# Reading a nanobody interface on a CBM6 carbohydrate-binding protein

An asparagine in a surface loop, set between an aspartate and the start of a strand, marks this site on a CBM6-domain carbohydrate-binding protein from Cohnella xylanilytica. The binder is a nanobody (VHH). All structures and outcomes here come from computation, not measurement.

Target sequence: MQTAYLKTDGGVSGEFSQSLTLAAGTYKLSFKAAQRASFGGVQSFNVLFDNAAIGTFTPASGTFATYTTNSSAATAGSHTIKFAATTTTGDNTAFIDDIVIGAA

Starting nanobody: QVQLVESGGGLVQPGGSLRLSCAASGFIFSDYNVNWYRQVPGQGLEWVTSITNTGRTNYADSVKGRFTVSRDNPKSTVSLQMNSLKPEDTGVYYCMAIHAKDMYDEHWGQGTQVTVSS

In silico complex, binder last:
Amino acid sequence: MQTAYLKTDGGVSGEFSQSLTLAAGTYKLSFKAAQRASFGGVQSFNVLFDNAAIGTFTPASGTFATYTTNSSAATAGSHTIKFAATTTTGDNTAFIDDIVIGAA
Amino acid sequence: QVQLVESGGGLVQPGGSLRLSCAASGFIFSDYNVNWYRQVPGQGLEWVTSITNTGRTNYADSVKGRFTVSRDNPKSTVSLQMNSLKPEDTGVYYCMAIHAKDMYDEHWGQGTQVTVSS
């Protein structure tokens, strides 16, 4: 997975989504995330699995660290993950990398 | 006309309880997941809890064991029971209903204020 970013810009909060094909089971997402070094701006984001929120995250610093969501049950087939920025003010950016889905 | 209306907010002392309600109309509620968020002044929206259209629940670690979400599909409502409230739980609480399969079909309530203060 390439590095993705979530940006709040002019009151508009960014988001991205990705489709996955999964066997039936219970899953958690893990990912690395960091803030862009900035003048005190802080980006937070929600993570959704099939449009059900499974975590909110605020990366602690400009250094990448690993974050893990709550679990979600999945049927076999296609599923969607979404990362959605939660801040609506300032010039805030978070970087997200190494998204991995694993059996819980 | 699609509507989501939160109610039940108020002022409560630490250790107290509140029960929020989210009442839906104008769409097939049983096809929708419901997510609860809260907004603390100066911060973005923080996820609190989710309940899927099939009744499966998830909770943020900060509220697990204190908050309980439930839904009543025939009445098109979701309830959030909040026990053992802390000052950190203060904020505007929003319910958001989103179609379980359609990423672009979401509806937001206007929010209800919860204040936990001694």

Numbering runs sequentially along each chain, without an antibody scheme. Every change is made in the binder, and each step is compared with the parent, the best design so far.

At the start, the binder's Asn33, Asn35 and Ser50 hydrogen-bond to the target backbone at Asp50, Asn51 and Ala53. Framework Trp47 lies against the target strand from Ala53 to Gly55.

## Step 1: Asn33Asp

Q: How does Asn33Asp alter the interaction with the target?

A: The predicted interaction is diminished, so the parent stays. In CDR1, Asn33 hydrogen-bonds to the backbone of target Asp50, while the variant has no reliable pose. Aspartate cannot donate a side-chain hydrogen bond and may be repelled by Asp50.

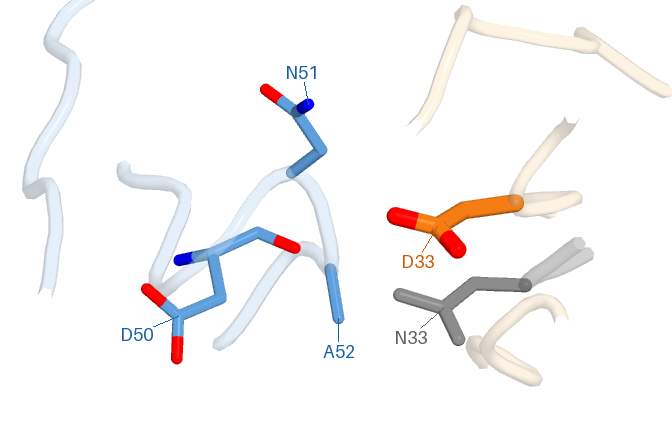
Asn33Asp beside target Asp50, Asn51 and Ala52, with the old side chain gray, the new one orange and target residues blue. Only one of the repeated predictions is pictured each time, with dashes for its possible hydrogen bonds; some don't hold up in repeat predictions, and the text doesn't count them.

## Step 2: Asp102Thr

Q: Would Asp102Thr count as an affinity-maturing change?

A: No, it erodes predicted affinity and is dropped. Asp102 in CDR3 only grazes target Asn51, yet with threonine the binder cannot be placed confidently. So faint a contact does not explain the loss.

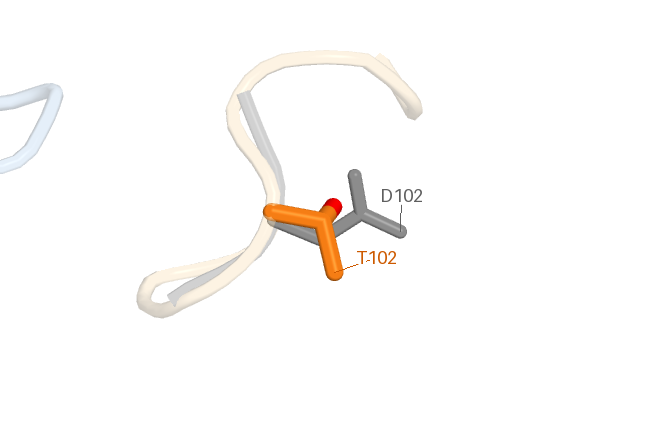
Asp102Thr, with no target residue near enough to draw.

## Step 3: Arg56Lys

Q: Is Arg56Lys likely to hurt the interaction?

A: Yes, it is expected to hurt, and arginine stays. Arg56 in CDR2 rests against target Ala73, whereas lysine leaves the pose uncertain. Both are positive, so arginine's broad, flat end may matter more than its charge.

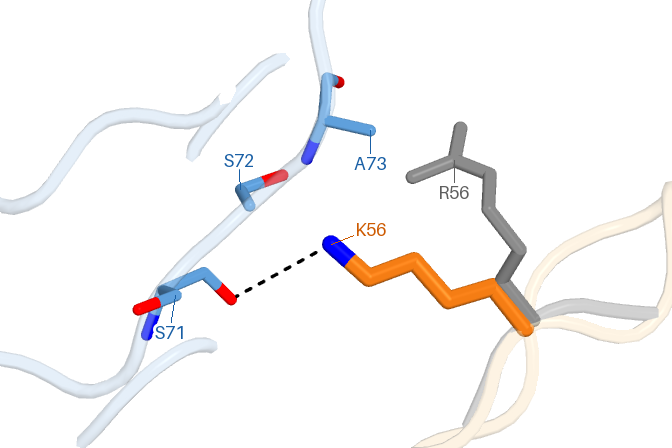
Arg56Lys near target Ser71, Ser72 and Ala73.

## Step 4: Tyr59His + Met103Val

Q: What does Tyr59His + Met103Val do to the interaction?

A: The modelled interaction is enhanced, and both changes enter the parent. In CDR2, His59 keeps tyrosine's backbone hydrogen bond to target Asn70. In CDR3, Met103 lies against target Ser17, Thr80 and Lys82, while the shorter valine concentrates on Lys82, touching it and bonding to it through its own backbone. Neither change can be credited alone.

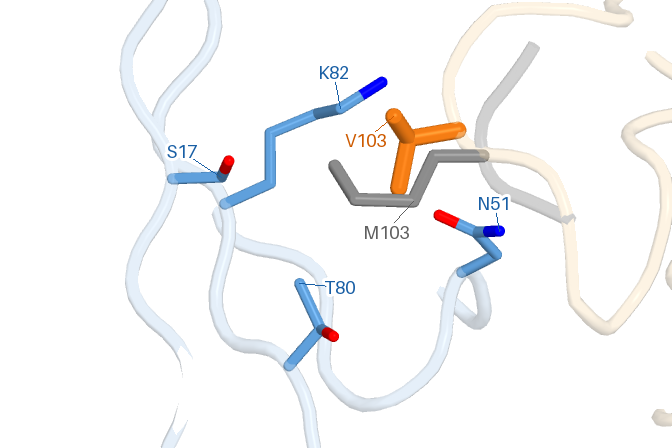
Met103Val with target Ser17, Asn51, Thr80 and Lys82.

## Step 5: Ile98Ala

Q: Does Ile98Ala mature affinity?

A: Yes, predicted affinity rises, and Ala98 is carried forward. Both side chains touch target Asn51 from CDR3, but alanine brings new contacts elsewhere. Binder Asn33 reaches target Ala52, the backbone of Asp102 bonds to target Asn51, and Val103 meets target Thr80. Removing bulk probably lets the loops settle closer.

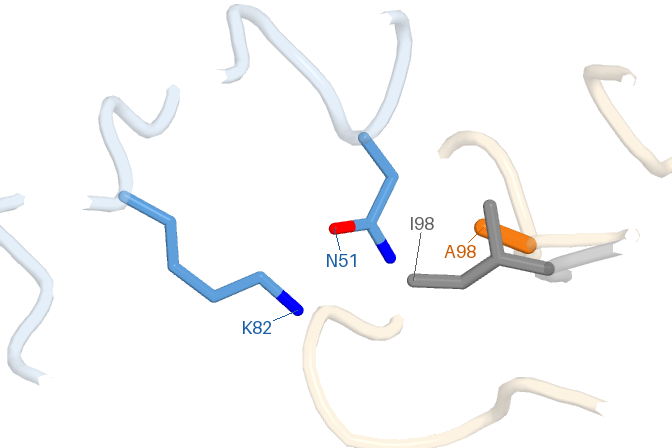
Ile98Ala with target Asn51 and Lys82.

## Step 6: Val103Ala

Q: Should Val103Ala be expected to harm binding?

A: Yes, predicted binding weakens, so valine remains. In this parent, Val103 touches target Thr80 and its backbone bonds to target Asn51 and Lys82. Alanine merely brushes the latter two, and seems too small to hold this part of CDR3 in place.

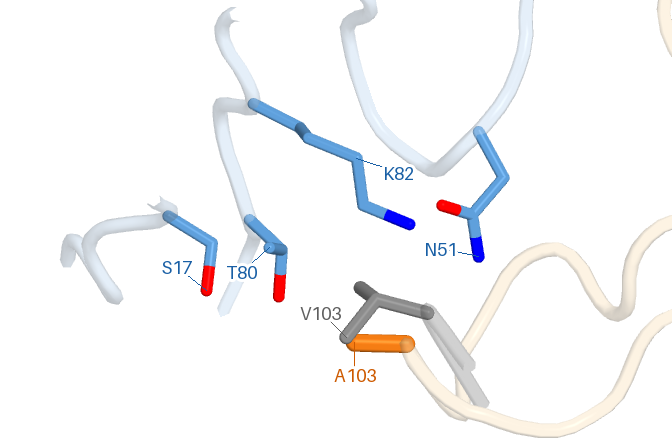
Val103Ala with target Ser17, Asn51, Thr80 and Lys82.

## Step 7: Asn58Ser

Q: How does Asn58Ser affect the interaction?

A: The computed interaction is greatly diminished, and the parent stands. Asn58 in CDR2 hydrogen-bonds to target Asn70 and the backbone of Ser71. Serine only skims target Ala53 and Asn70. Its short hydroxyl side chain apparently cannot bridge this loop as the amide does.

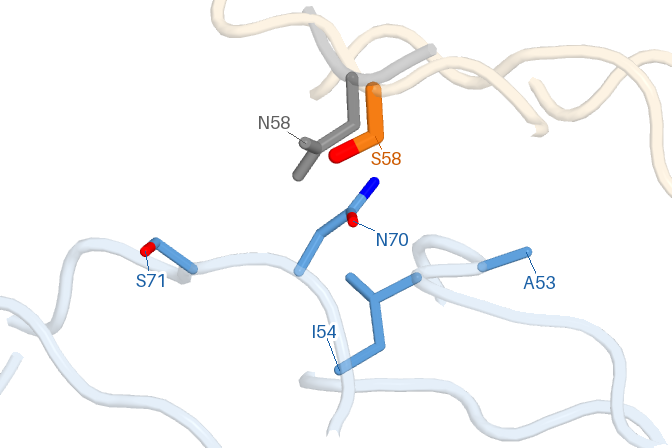
Asn58Ser among target Ala53, Ile54, Asn70 and Ser71.

## Step 8: Asn35Asp + Arg56Asn

Q: Would Asn35Asp + Arg56Asn be considered affinity-maturing?

A: No, the pair sharply erodes predicted affinity and is discarded. In the parent, Asn35 of CDR1 bonds to the target backbone at Asn51 and Ala53, and Arg56 touches target Ala73. The variant finds no dependable pose. Losing an amide donor at 35 or reach at 56 could be responsible.

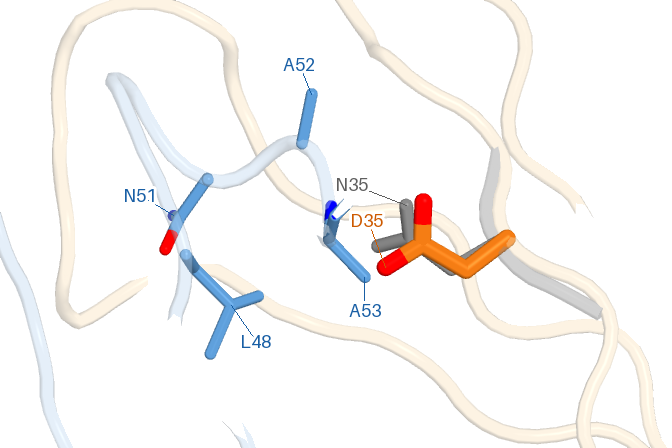
Asn35Asp, laid onto the parent's pose, with target Leu48, Asn51, Ala52 and Ala53.

## Step 9: Asn33Thr + Asp102Asn

Q: Is Asn33Thr + Asp102Asn likely to hurt?

A: Yes, the predicted harm is large, and neither is kept. Asn33 bonds to the backbone of target Asp50 and nestles against Asn51 and Ala52, while the backbone of Asp102 bonds to target Asn51. The variant's placement is unresolved. Both positions have already suffered from single changes, so either may contribute.

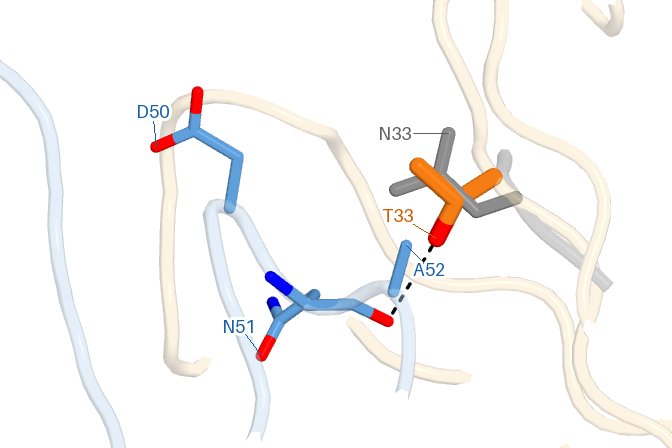
Asn33Thr beside target Asp50, Asn51 and Ala52.

## Step 10: Asn33Trp

Q: How does Asn33Trp alter the interaction?

A: The predicted interaction is strongly diminished, so Asn33 stays. Its close fit against target Asp50, Asn51 and Ala52 gives way to an uncertain pose. The bulky indole probably cannot fit there while reproducing the bond to the target backbone.

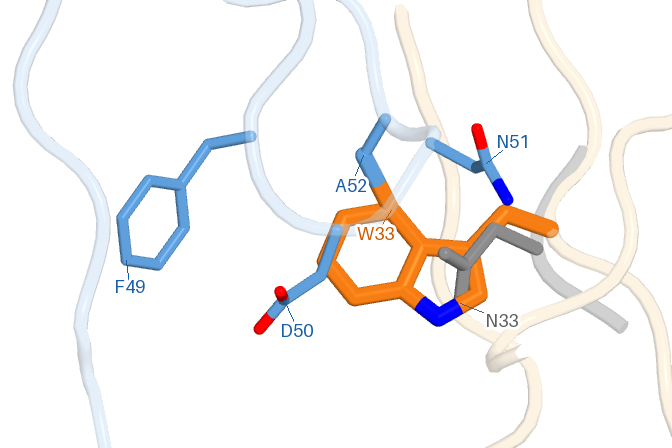
Asn33Trp with target Phe49, Asp50, Asn51 and Ala52.

## Step 11: Asn33Asp

Q: On the current parent, is Asn33Asp an affinity-maturing change?

A: No, predicted affinity falls steeply, and the change is again dropped. No trustworthy pose replaces the contacts with target Asp50, Asn51 and Ala52. Aspartate nearly matches asparagine in shape, which suggests that the neutral, hydrogen-donating amide matters as well as size.

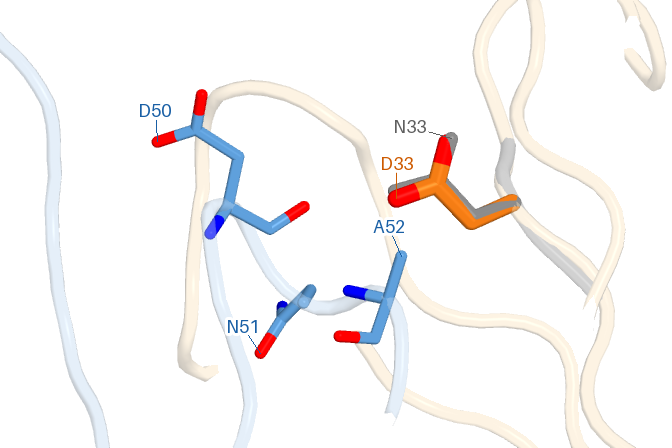
Asn33Asp, overlaid on the parent's pose, beside target Asp50, Asn51 and Ala52.

## Step 12: Asp105Pro

Q: Is Asp105Pro likely to damage the interaction?

A: Yes, the modelled interaction weakens, and aspartate is retained. Asp105 in CDR3 hardly reaches target Asn51, and proline makes no lasting contact. Binder Val103 also loses its contact with target Thr80 and its backbone bond to Lys82. Proline's rigid ring may reshape the loop.

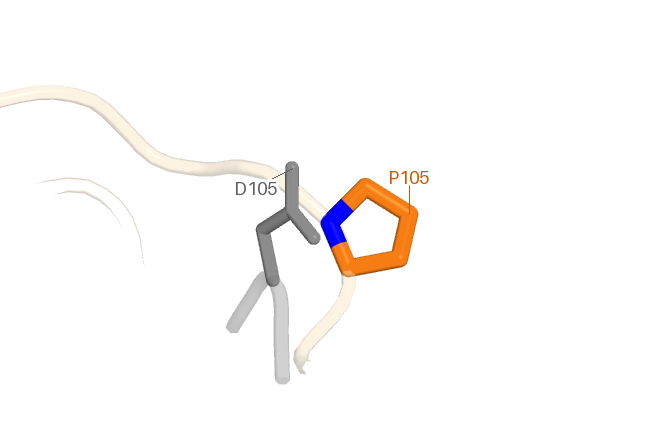
Asp105Pro, with no target residue close enough to show.

## Step 13: Arg56Trp

Q: What effect does Arg56Trp have on the interaction?

A: The predicted interaction is enhanced, and Trp56 joins the parent. Where arginine touches only target Ala73, tryptophan spreads across Thr26, Ser71, Ser72 and Ala73 and hydrogen-bonds to the Ser71 backbone. These small target side chains seem to suit a broad ring. Binder Ser50 also gains contact with target Ala52. The gain comes despite lost backbone bonds from Asp102 to target Asn51 and from Val103 to target Lys82.

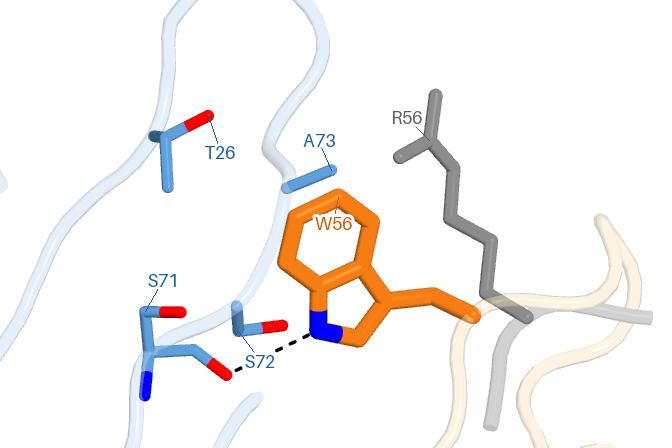
Arg56Trp against target Thr26, Ser71, Ser72 and Ala73.

## Step 14: Trp56Gln + Val103Phe

Q: Does Trp56Gln + Val103Phe mature affinity?

A: No, it severely erodes computed affinity, and the parent is unchanged. Gln56 bonds to the target backbone at Ser71 and Ala73 and touches Ser72 and Ala73, but gives up Thr26. Phe103 keeps target Thr80 and trades Asn51 for Lys82, while binder Ser50 loses target Ala52. Lost ring coverage at 56 or excess bulk at 103 could explain the drop.

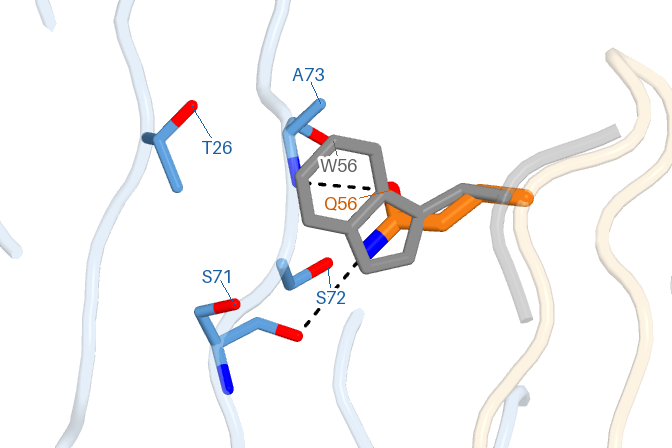
Trp56Gln with target Thr26, Ser71, Ser72 and Ala73.

## Step 15: Val103Met

Q: Is Val103Met likely to hurt binding?

A: No, predicted binding stays about the same, and the parent keeps valine. Methionine lies against target Asn51 and Thr80 just as valine does, so either nonpolar side chain appears adequate here.

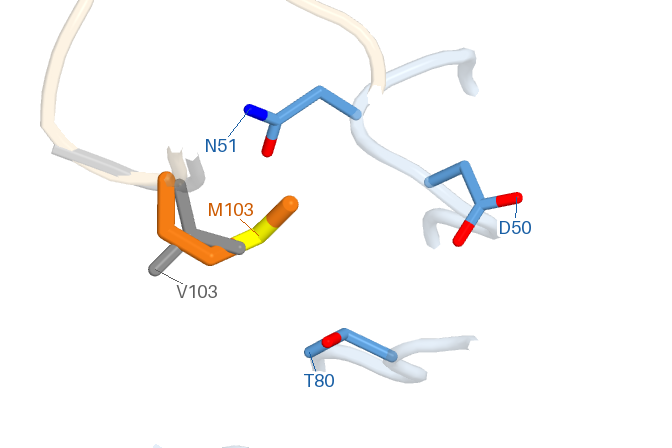
Val103Met near target Asp50, Asn51 and Thr80.

## Step 16: Ala98Thr

Q: How does Ala98Thr alter the interaction?

A: The predicted interaction is markedly diminished, so alanine stays. Both residues touch target Asn51, and the contacts alone do not explain the loss. Threonine, like the original isoleucine, branches next to the backbone and may crowd this spot.

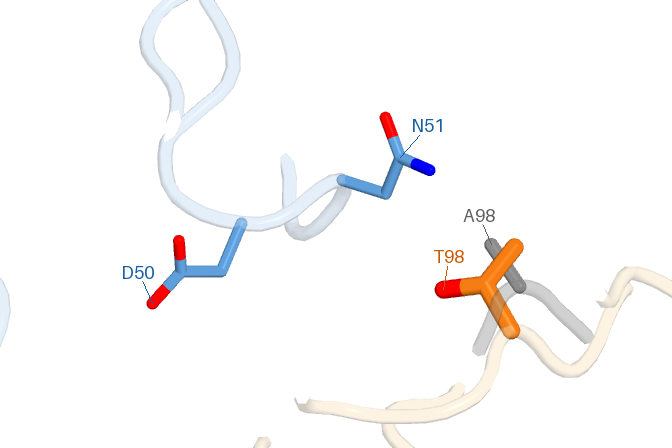
Ala98Thr beside target Asp50 and Asn51.

## The best design

The best design comes from step 13 and carries Arg56Trp + Tyr59His + Ile98Ala + Met103Val. It is predicted to bind far better than the start, with moderate confidence in its modelled interface.

Final nanobody: QVQLVESGGGLVQPGGSLRLSCAASGFIFSDYNVNWYRQVPGQGLEWVTSITNTGWTNHADSVKGRFTVSRDNPKSTVSLQMNSLKPEDTGVYYCMAAHAKDVYDEHWGQGTQVTVSS

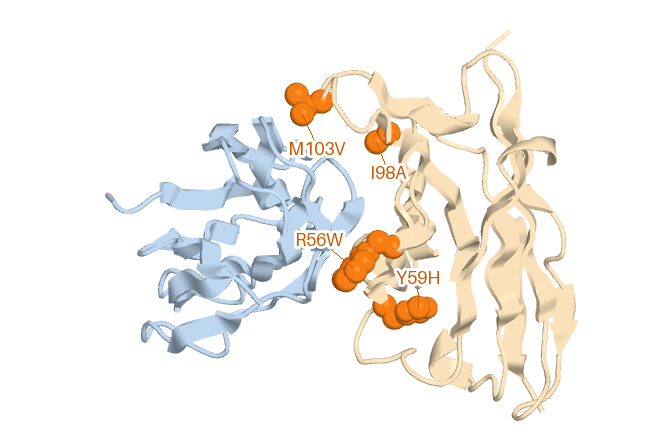
The final complex, with the target pale blue, the binder pale orange and side chains differing from the start as orange spheres.

## What this target wants from a binder

The predictions favor neutral hydrogen-bonding side chains along the target backbone from Asp50 to Ala53, supplied by binder Asn33, Asn35 and Ser50, with Asn58 bridging target Asn70 and Ser71. Trp47 covers the strand from Ala53 to Thr56, while the backbones of His59 and His99 bond to target Asn70 and Asn51, respectively. Positions 47, 50 and 99 are never varied, and 35 and 59 change only in pairs, so their preferences are less certain.

The predictions also favor a broad aromatic ring at binder position 56, a tiny side chain at 98 and a medium-sized nonpolar one, valine or methionine, at 103. They disfavor acid or bulk at 33, shortening at 58, lysine at 56, branching at 98 and alanine at 103. Threonine at 102 and proline at 105 are also predicted to cost binding, even though the aspartates they replace make little contact with the target.